# A minibinder at the surface of a Hyphomicrobiales antitoxin

The target is an antitoxin from Hyphomicrobiales, possibly a single domain of it: MDEECHYEELSLNNAKAVLSAPVDRAVAGEPTIITRHGREEAILVSFEEWERMSKAPSFTDLPLAFPAS

The starting design is a 78-residue minibinder: PPEEENVEVVAIIRLKSGHRALIRMRREDGGFRLEAYEEVDGNWVPLDLEIDSPFESIEEAALRMFDLIEIILEADEQ

Here is the predicted structure of the unmutated complex.
Amino acid sequence: MDEECHYEELSLNNAKAVLSAPVDRAVAGEPTIITRHGREEAILVSFEEWERMSKAPSFTDLPLAFPAS
Amino acid sequence: PPEEENVEVVAIIRLKSGHRALIRMRREDGGFRLEAYEEVDGNWVPLDLEIDSPFESIEEAALRMFDLIEIILEADEQ
């Protein structure tokens, strides 16, 4: 069954304008997708969530693709 | 452990090659530290960037983190 995840998206310029808010959301377990020129370029997540993703034998098990918006 | 805990996040950045870069922000006694890495052959290798950690406030650290994301993406686009 296909499952769409809807992470909050924020342009890089807007992220700079709101500063710590996306960081605070990530700490609370709510990732934010950072976009640039309309493309999803980065994702901000908590270290705990990232560690959970990377608990496989190495750091190489990070997610390969961001969720579709 | 120190009173303040766990402001610790990562930004994972998608590069054209299919490789990734990563910026880690963590709280330390002197403020907030940023570290940057690039994925090379399944390993995270430190990037040689001038970051100026630590930062006294989370706002300053966040701004720098977002600036670093842009720097990394622009370098990738060459």

None of these binders has been made or assayed, so every structure and outcome here is a prediction.

The binder's first strand pairs with the target through backbone hydrogen bonds to target Glu41, Ile43, Val45 and Phe47. The binder's helix covers a hydrophobic patch that includes target Leu12, Leu19, Val23 and Leu44, and forms salt bridges with target Lys16 and Arg36. Each variant makes one substitution in the template, meaning the best design so far, and is compared with it.

## Around target Glu41

Leu73Phe, in the binder's helix, is predicted to bind worse. Leucine rests against target Glu41, and phenylalanine reaches target Arg36 as well. Other contacts form too, but binder Ala62 and Phe66 both lose target Leu19. The bulkier ring may shift the helix on its hydrophobic patch.

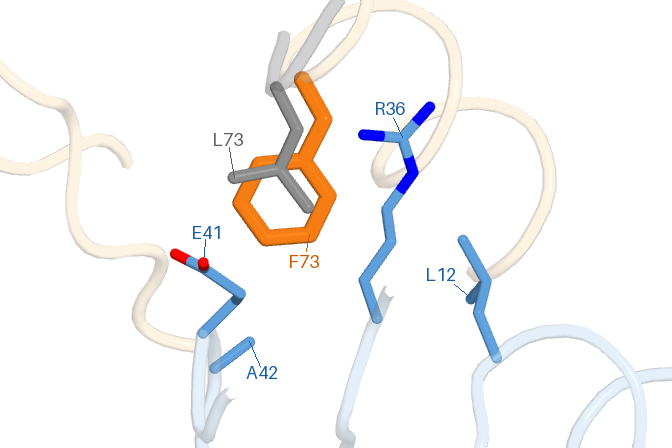
Leu73Phe, with the old side chain in gray, the new one in orange, and target Leu12, Arg36, Glu41 and Ala42 in blue. The close-ups each come from a single predicted structure, whose polar contacts are dashed; only those that persist from model to model count as bonds in the text.

Arg14Lys, on the first strand, leaves predicted binding about the same. Both residues are positively charged, and both hold target Glu41 by a backbone hydrogen bond, which needs no particular side chain.

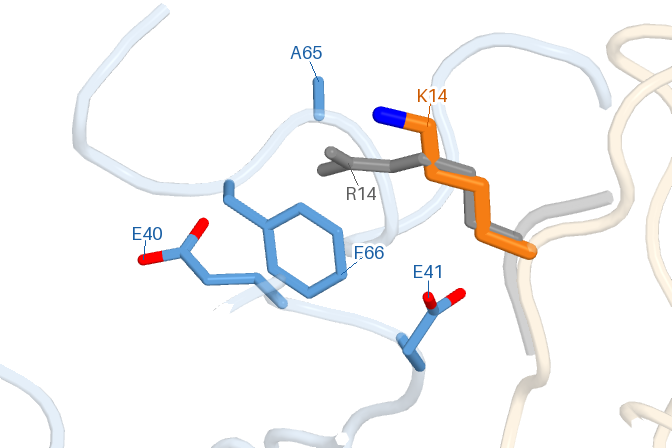
Arg14Lys with target Glu40, Glu41, Ala65 and Phe66.

Arg14Phe also performs like the template in silico. The backbone bond survives, and the ring adds packing against target Glu41, Ala42 and Ile43. Since trading charge for packing changes little, this position probably contributes mainly through its backbone. Arg14 stays.

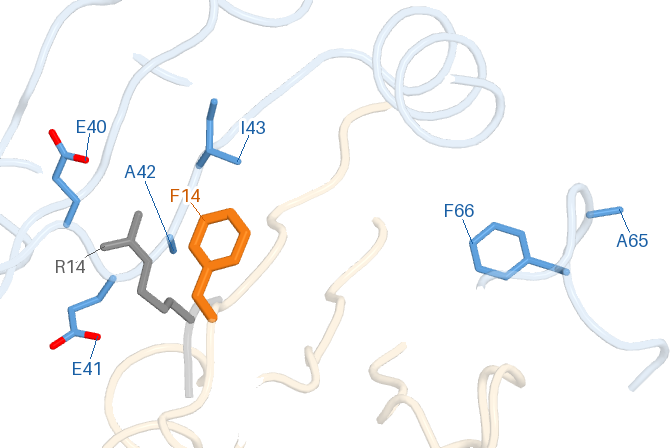
Arg14Phe with target Glu40 through Ile43, Ala65 and Phe66.

## The helix on the hydrophobic patch

Leu63Met makes no clear difference by the score. Leucine touches target Lys16 and Leu19, while methionine keeps only Leu19. A flexible hydrophobic side chain of similar size seems an adequate stand-in.

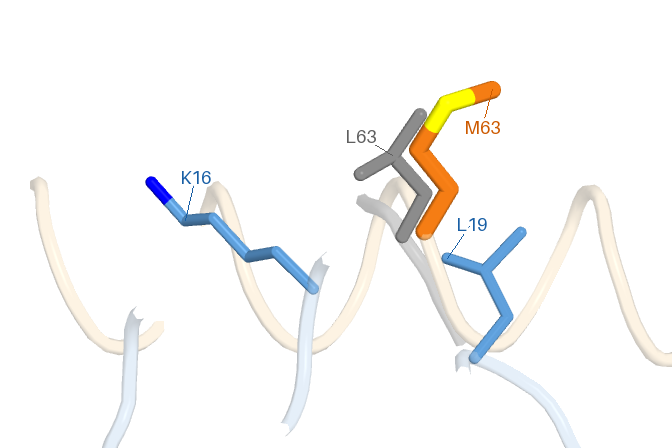
Leu63Met beside target Lys16 and Leu19.

The Met65Tyr variant is expected to be a weaker binder. Either residue contacts target Leu44, but with tyrosine, binder Arg24 loses target Phe47 and binder Glu59 loses target Ser20. A rigid ring with a polar tip may fit poorly where methionine can bend, disturbing packing elsewhere.

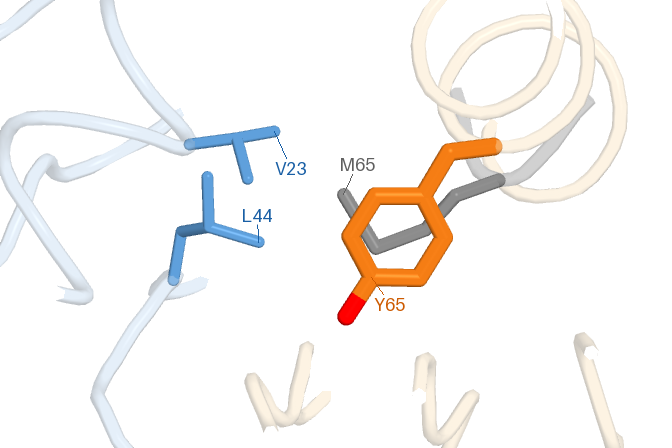
Met65Tyr beside target Val23 and Leu44.

## The sheet and the amino-terminal loop

Trp44Met, on the fourth strand, is predicted to bind about as well as the template. Tryptophan only grazes target Trp50 in this model, and methionine makes no lasting contact, so there appears to be little to lose.

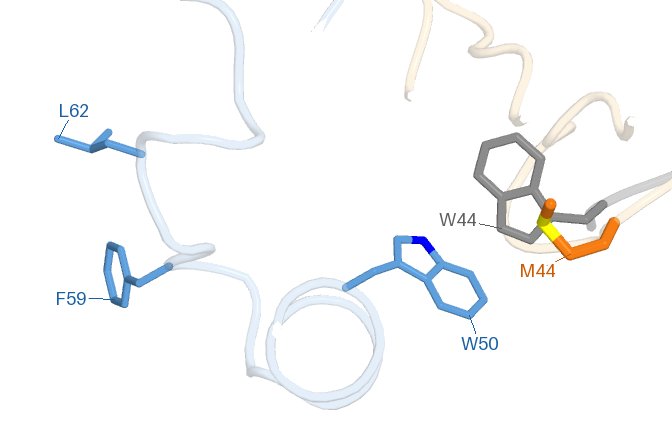
Trp44Met with target Trp50, Phe59 and Leu62.

On the first strand, Glu8Leu is neutral in silico. Leucine retains the backbone bond to target Phe47 but gives up glutamate's packing against it. Elsewhere, binder Ile12 gains target Met53, while other contacts with target Phe47 and Leu19 fall away, with no evident net effect.

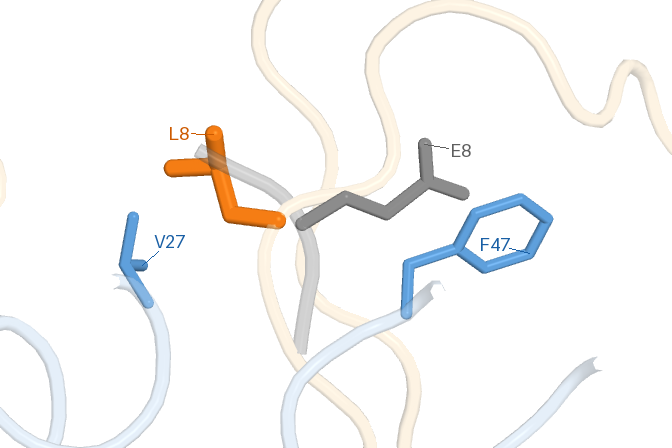
Glu8Leu with target Val27 and Phe47.

Predicted binding holds steady with Arg20Val, on the second strand. Arginine's hydrogen bond to the backbone of target Leu62 disappears, and the short valine merely brushes target Phe59. That bond to a target loop may be worth little, as is common when water can compete.

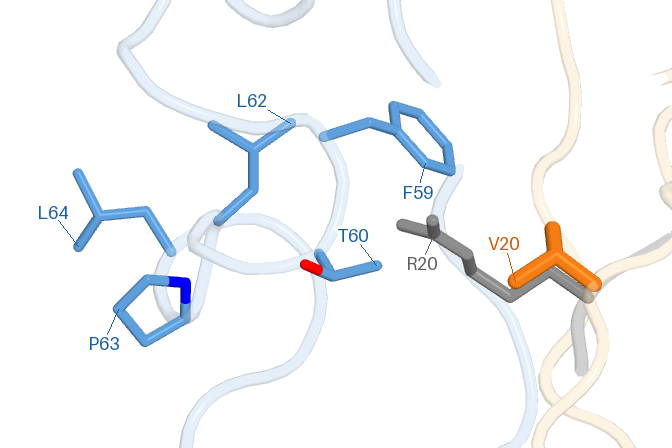
Arg20Val with target Phe59, Thr60, Leu62, Pro63 and Leu64.

Val7Ile, in the loop before the first strand, is level with the template by the score. Valine skims target Val23 and Val27, and isoleucine skims only Val27, so the extra carbon finds no firm packing.

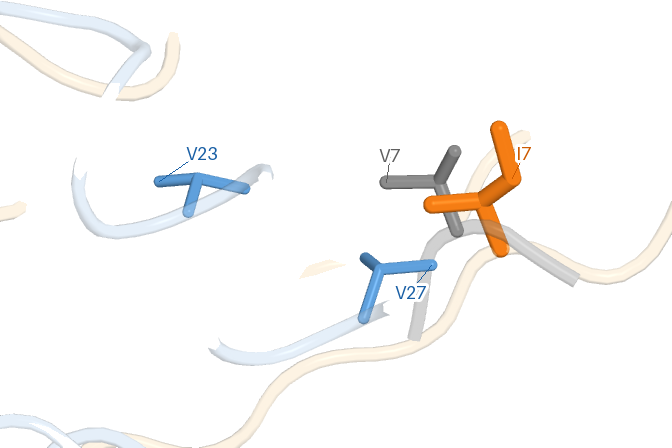
Val7Ile near target Val23 and Val27.

Leu22Ile, on the second strand, has no appreciable effect on predicted binding. Both isomers lie against target Trp50, whose broad ring seems to accept either branching pattern. The starting design is still the template.

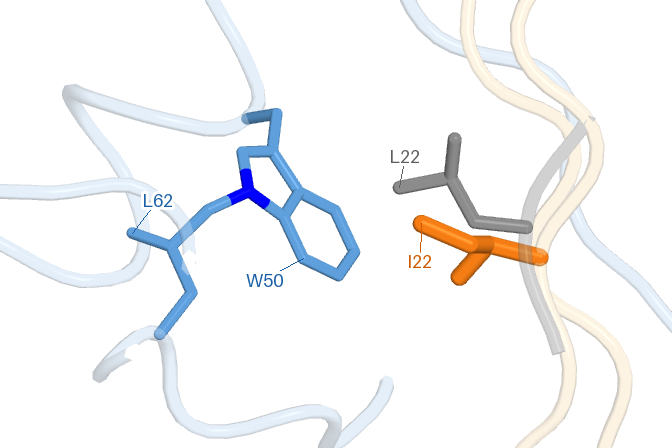
Leu22Ile with target Trp50 and Leu62.

Pro1Ser, at the amino terminus, outperforms the template in silico. Neither residue has a stable contact with the target. Elsewhere, binder Glu77 no longer sits near the like charge of target Glu41, and binder Phe66 loses target Leu19, but both changes also occur in variants that do not improve. The contacts therefore do not explain the gain. Ser1 is carried forward.

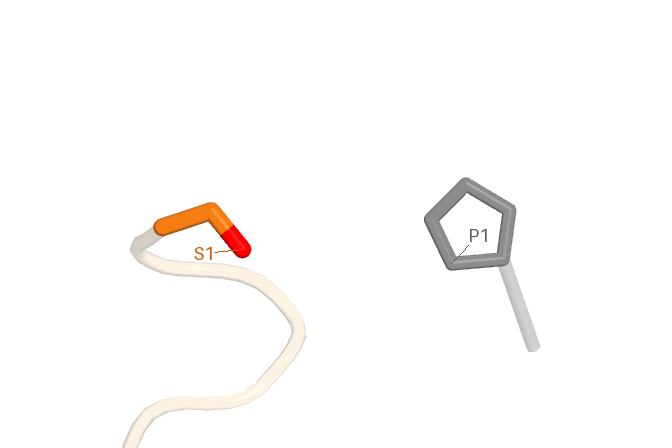
Pro1Ser, with the old binder overlaid on the new pose and no target residue near enough to draw.

Asn6Gln is expected to bind much like this new template. It lengthens a polar loop residue by one carbon, and neither amide engages the target consistently.

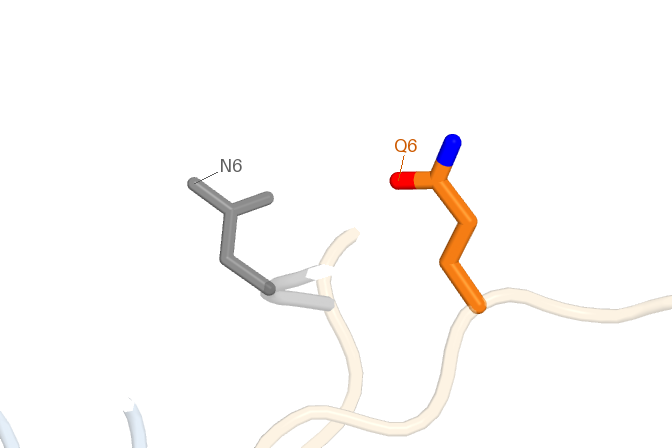
Asn6Gln, with the old binder overlaid on the new pose and no target residue in range.

## The paired strand and the polar periphery

Ile12Val leaves predicted binding essentially unchanged. Valine keeps the backbone bond and packing with target Ile43 but no longer reaches target Trp50. Binder Val7 meanwhile settles against target Val27, which may offset the loss.

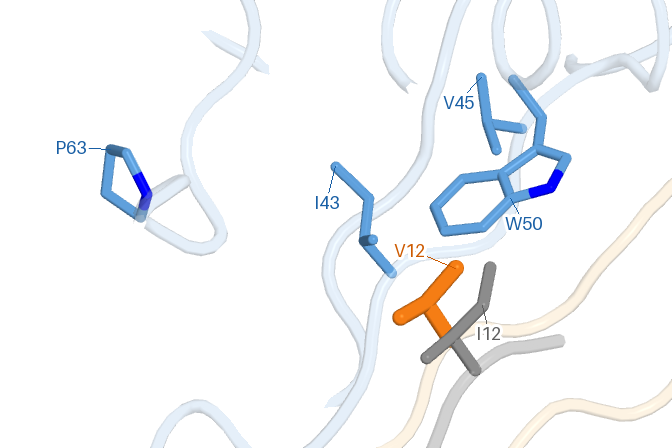
Ile12Val with target Ile43, Val45, Trp50 and Pro63.

In the helix, Glu74Asp ties with the template in silico. The shorter acid still forms the salt bridge to target Arg36, whose long side chain can presumably adjust.

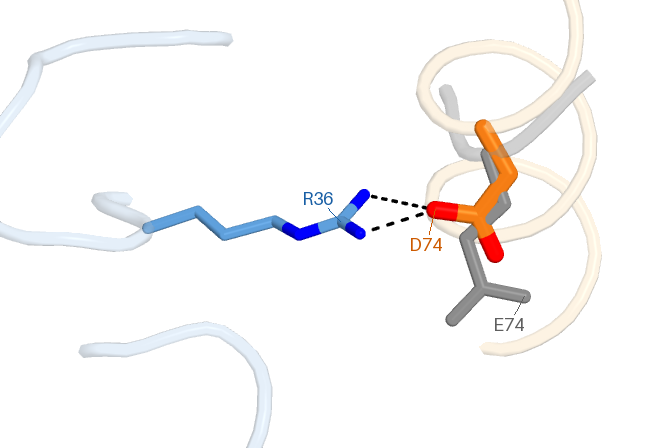
Glu74Asp with target Arg36.

Glu8Asn is predicted to boost binding. Like glutamate, asparagine both packs against target Phe47 and bonds to its backbone, and neighboring binder Val9 now touches target Ser46. Leucine also removed the charge here, on the earlier template, without benefit, so neutrality alone is an unlikely explanation. A short polar residue may seat this end of the strand better. Asn8 joins Ser1 in the template.

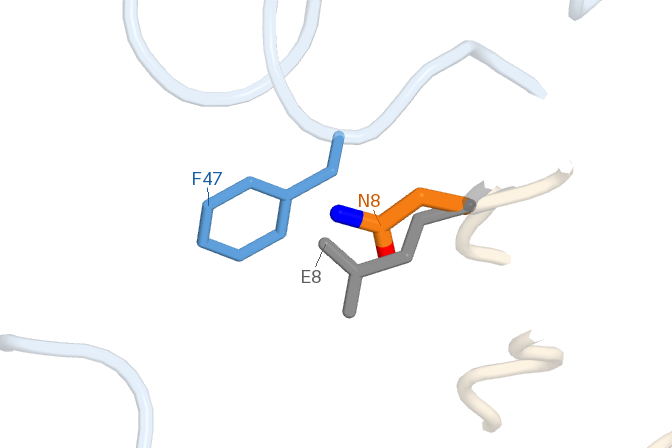
Glu8Asn with target Phe47.

Glu77Gln, near the end of the helix, is about equal by the score. Glutamate's salt bridge with target Arg36 is lost, and glutamine finds no steady partner. Binder Glu74 still pairs with that arginine, which may make this bridge dispensable.

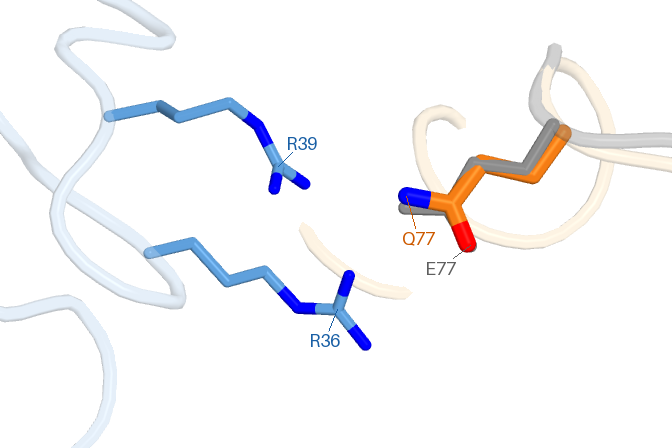
Glu77Gln with target Arg36 and Arg39.

With Glu50Asp, predicted binding stays where it was. The substitution preserves the charge of a loop position that holds no target contact before or after.

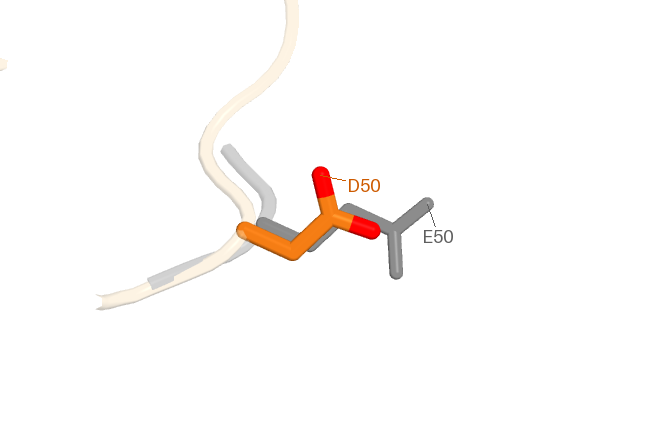
Glu50Asp, with no target residue close enough to show.

Ala11Trp, in the middle of the first strand, is predicted to bind far worse. Alanine only lightly touches target Ile43 and Leu44, whereas tryptophan presses on target Ile34 and Leu44. The helix pays for this: binder Ala62, Leu63 and Met65 lose target Ser20, Lys16 and Leu44, respectively. The large ring probably wedges into space the helix needs to lie against the target. Ala11 stays.

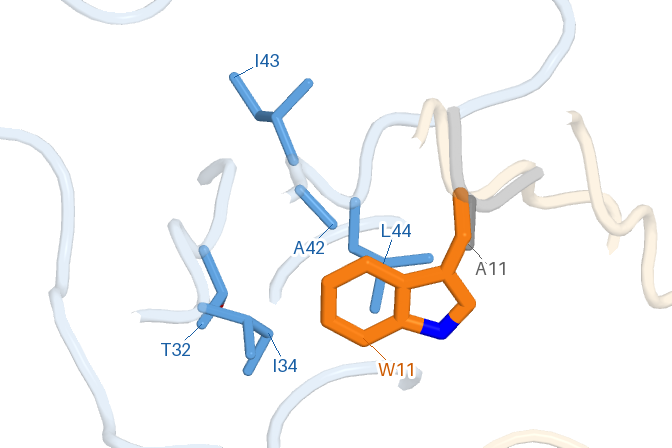
Ala11Trp with target Thr32, Ile34, Ala42, Ile43 and Leu44.

## The whole interface

The best design carries Pro1Ser and Glu8Asn and is predicted to bind far better than the start: SPEEENVNVVAIIRLKSGHRALIRMRREDGGFRLEAYEEVDGNWVPLDLEIDSPFESIEEAALRMFDLIEIILEADEQ

Its interface is modelled with confidence. It also shows a target loop lying across the binder's sheet, with target Leu64, Phe66 and Pro67 meeting a surface formed by binder Leu22, Arg24, Tyr37, Glu39 and Trp44. No variant ties this arrangement to either substitution.

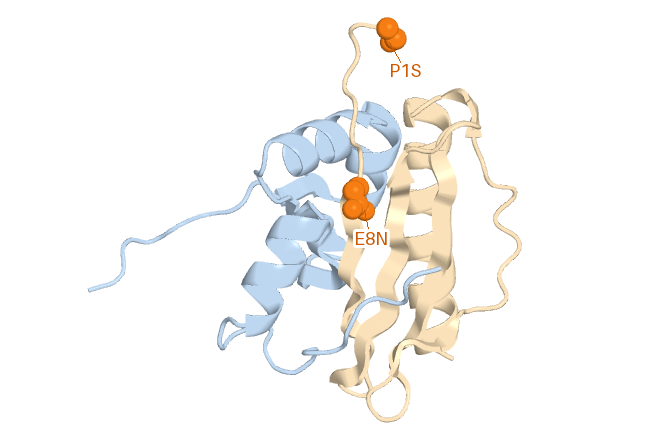
The final complex, with the target in pale blue, the binder in pale orange, and the Pro1Ser and Glu8Asn side chains as orange spheres.

The predictions favor a binder strand whose backbone pairs with the target at binder positions 8, 10, 12 and 14. Asparagine is the preferred residue tried at position 8, isoleucine or valine serves at 12, and 14 accepts a basic or aromatic side chain. Binder Val9, Val10 and Ile13 supply hydrophobic packing, and leucine or isoleucine at 22 covers target Trp50. Serine is favored at position 1, for unclear reasons.

On the helix, the favored design keeps hydrophobic binder Ile58, Ala62, Leu63, Met65, Phe66 and Ile69 against the target. Acids at binder positions 67 and 70 face target Lys16, and either acid at 74 suits target Arg36. Above all, the predictions favor avoiding aromatic bulk at binder Met65, Leu73 and especially Ala11, where the rings tried touch the target but cost contacts along the helix.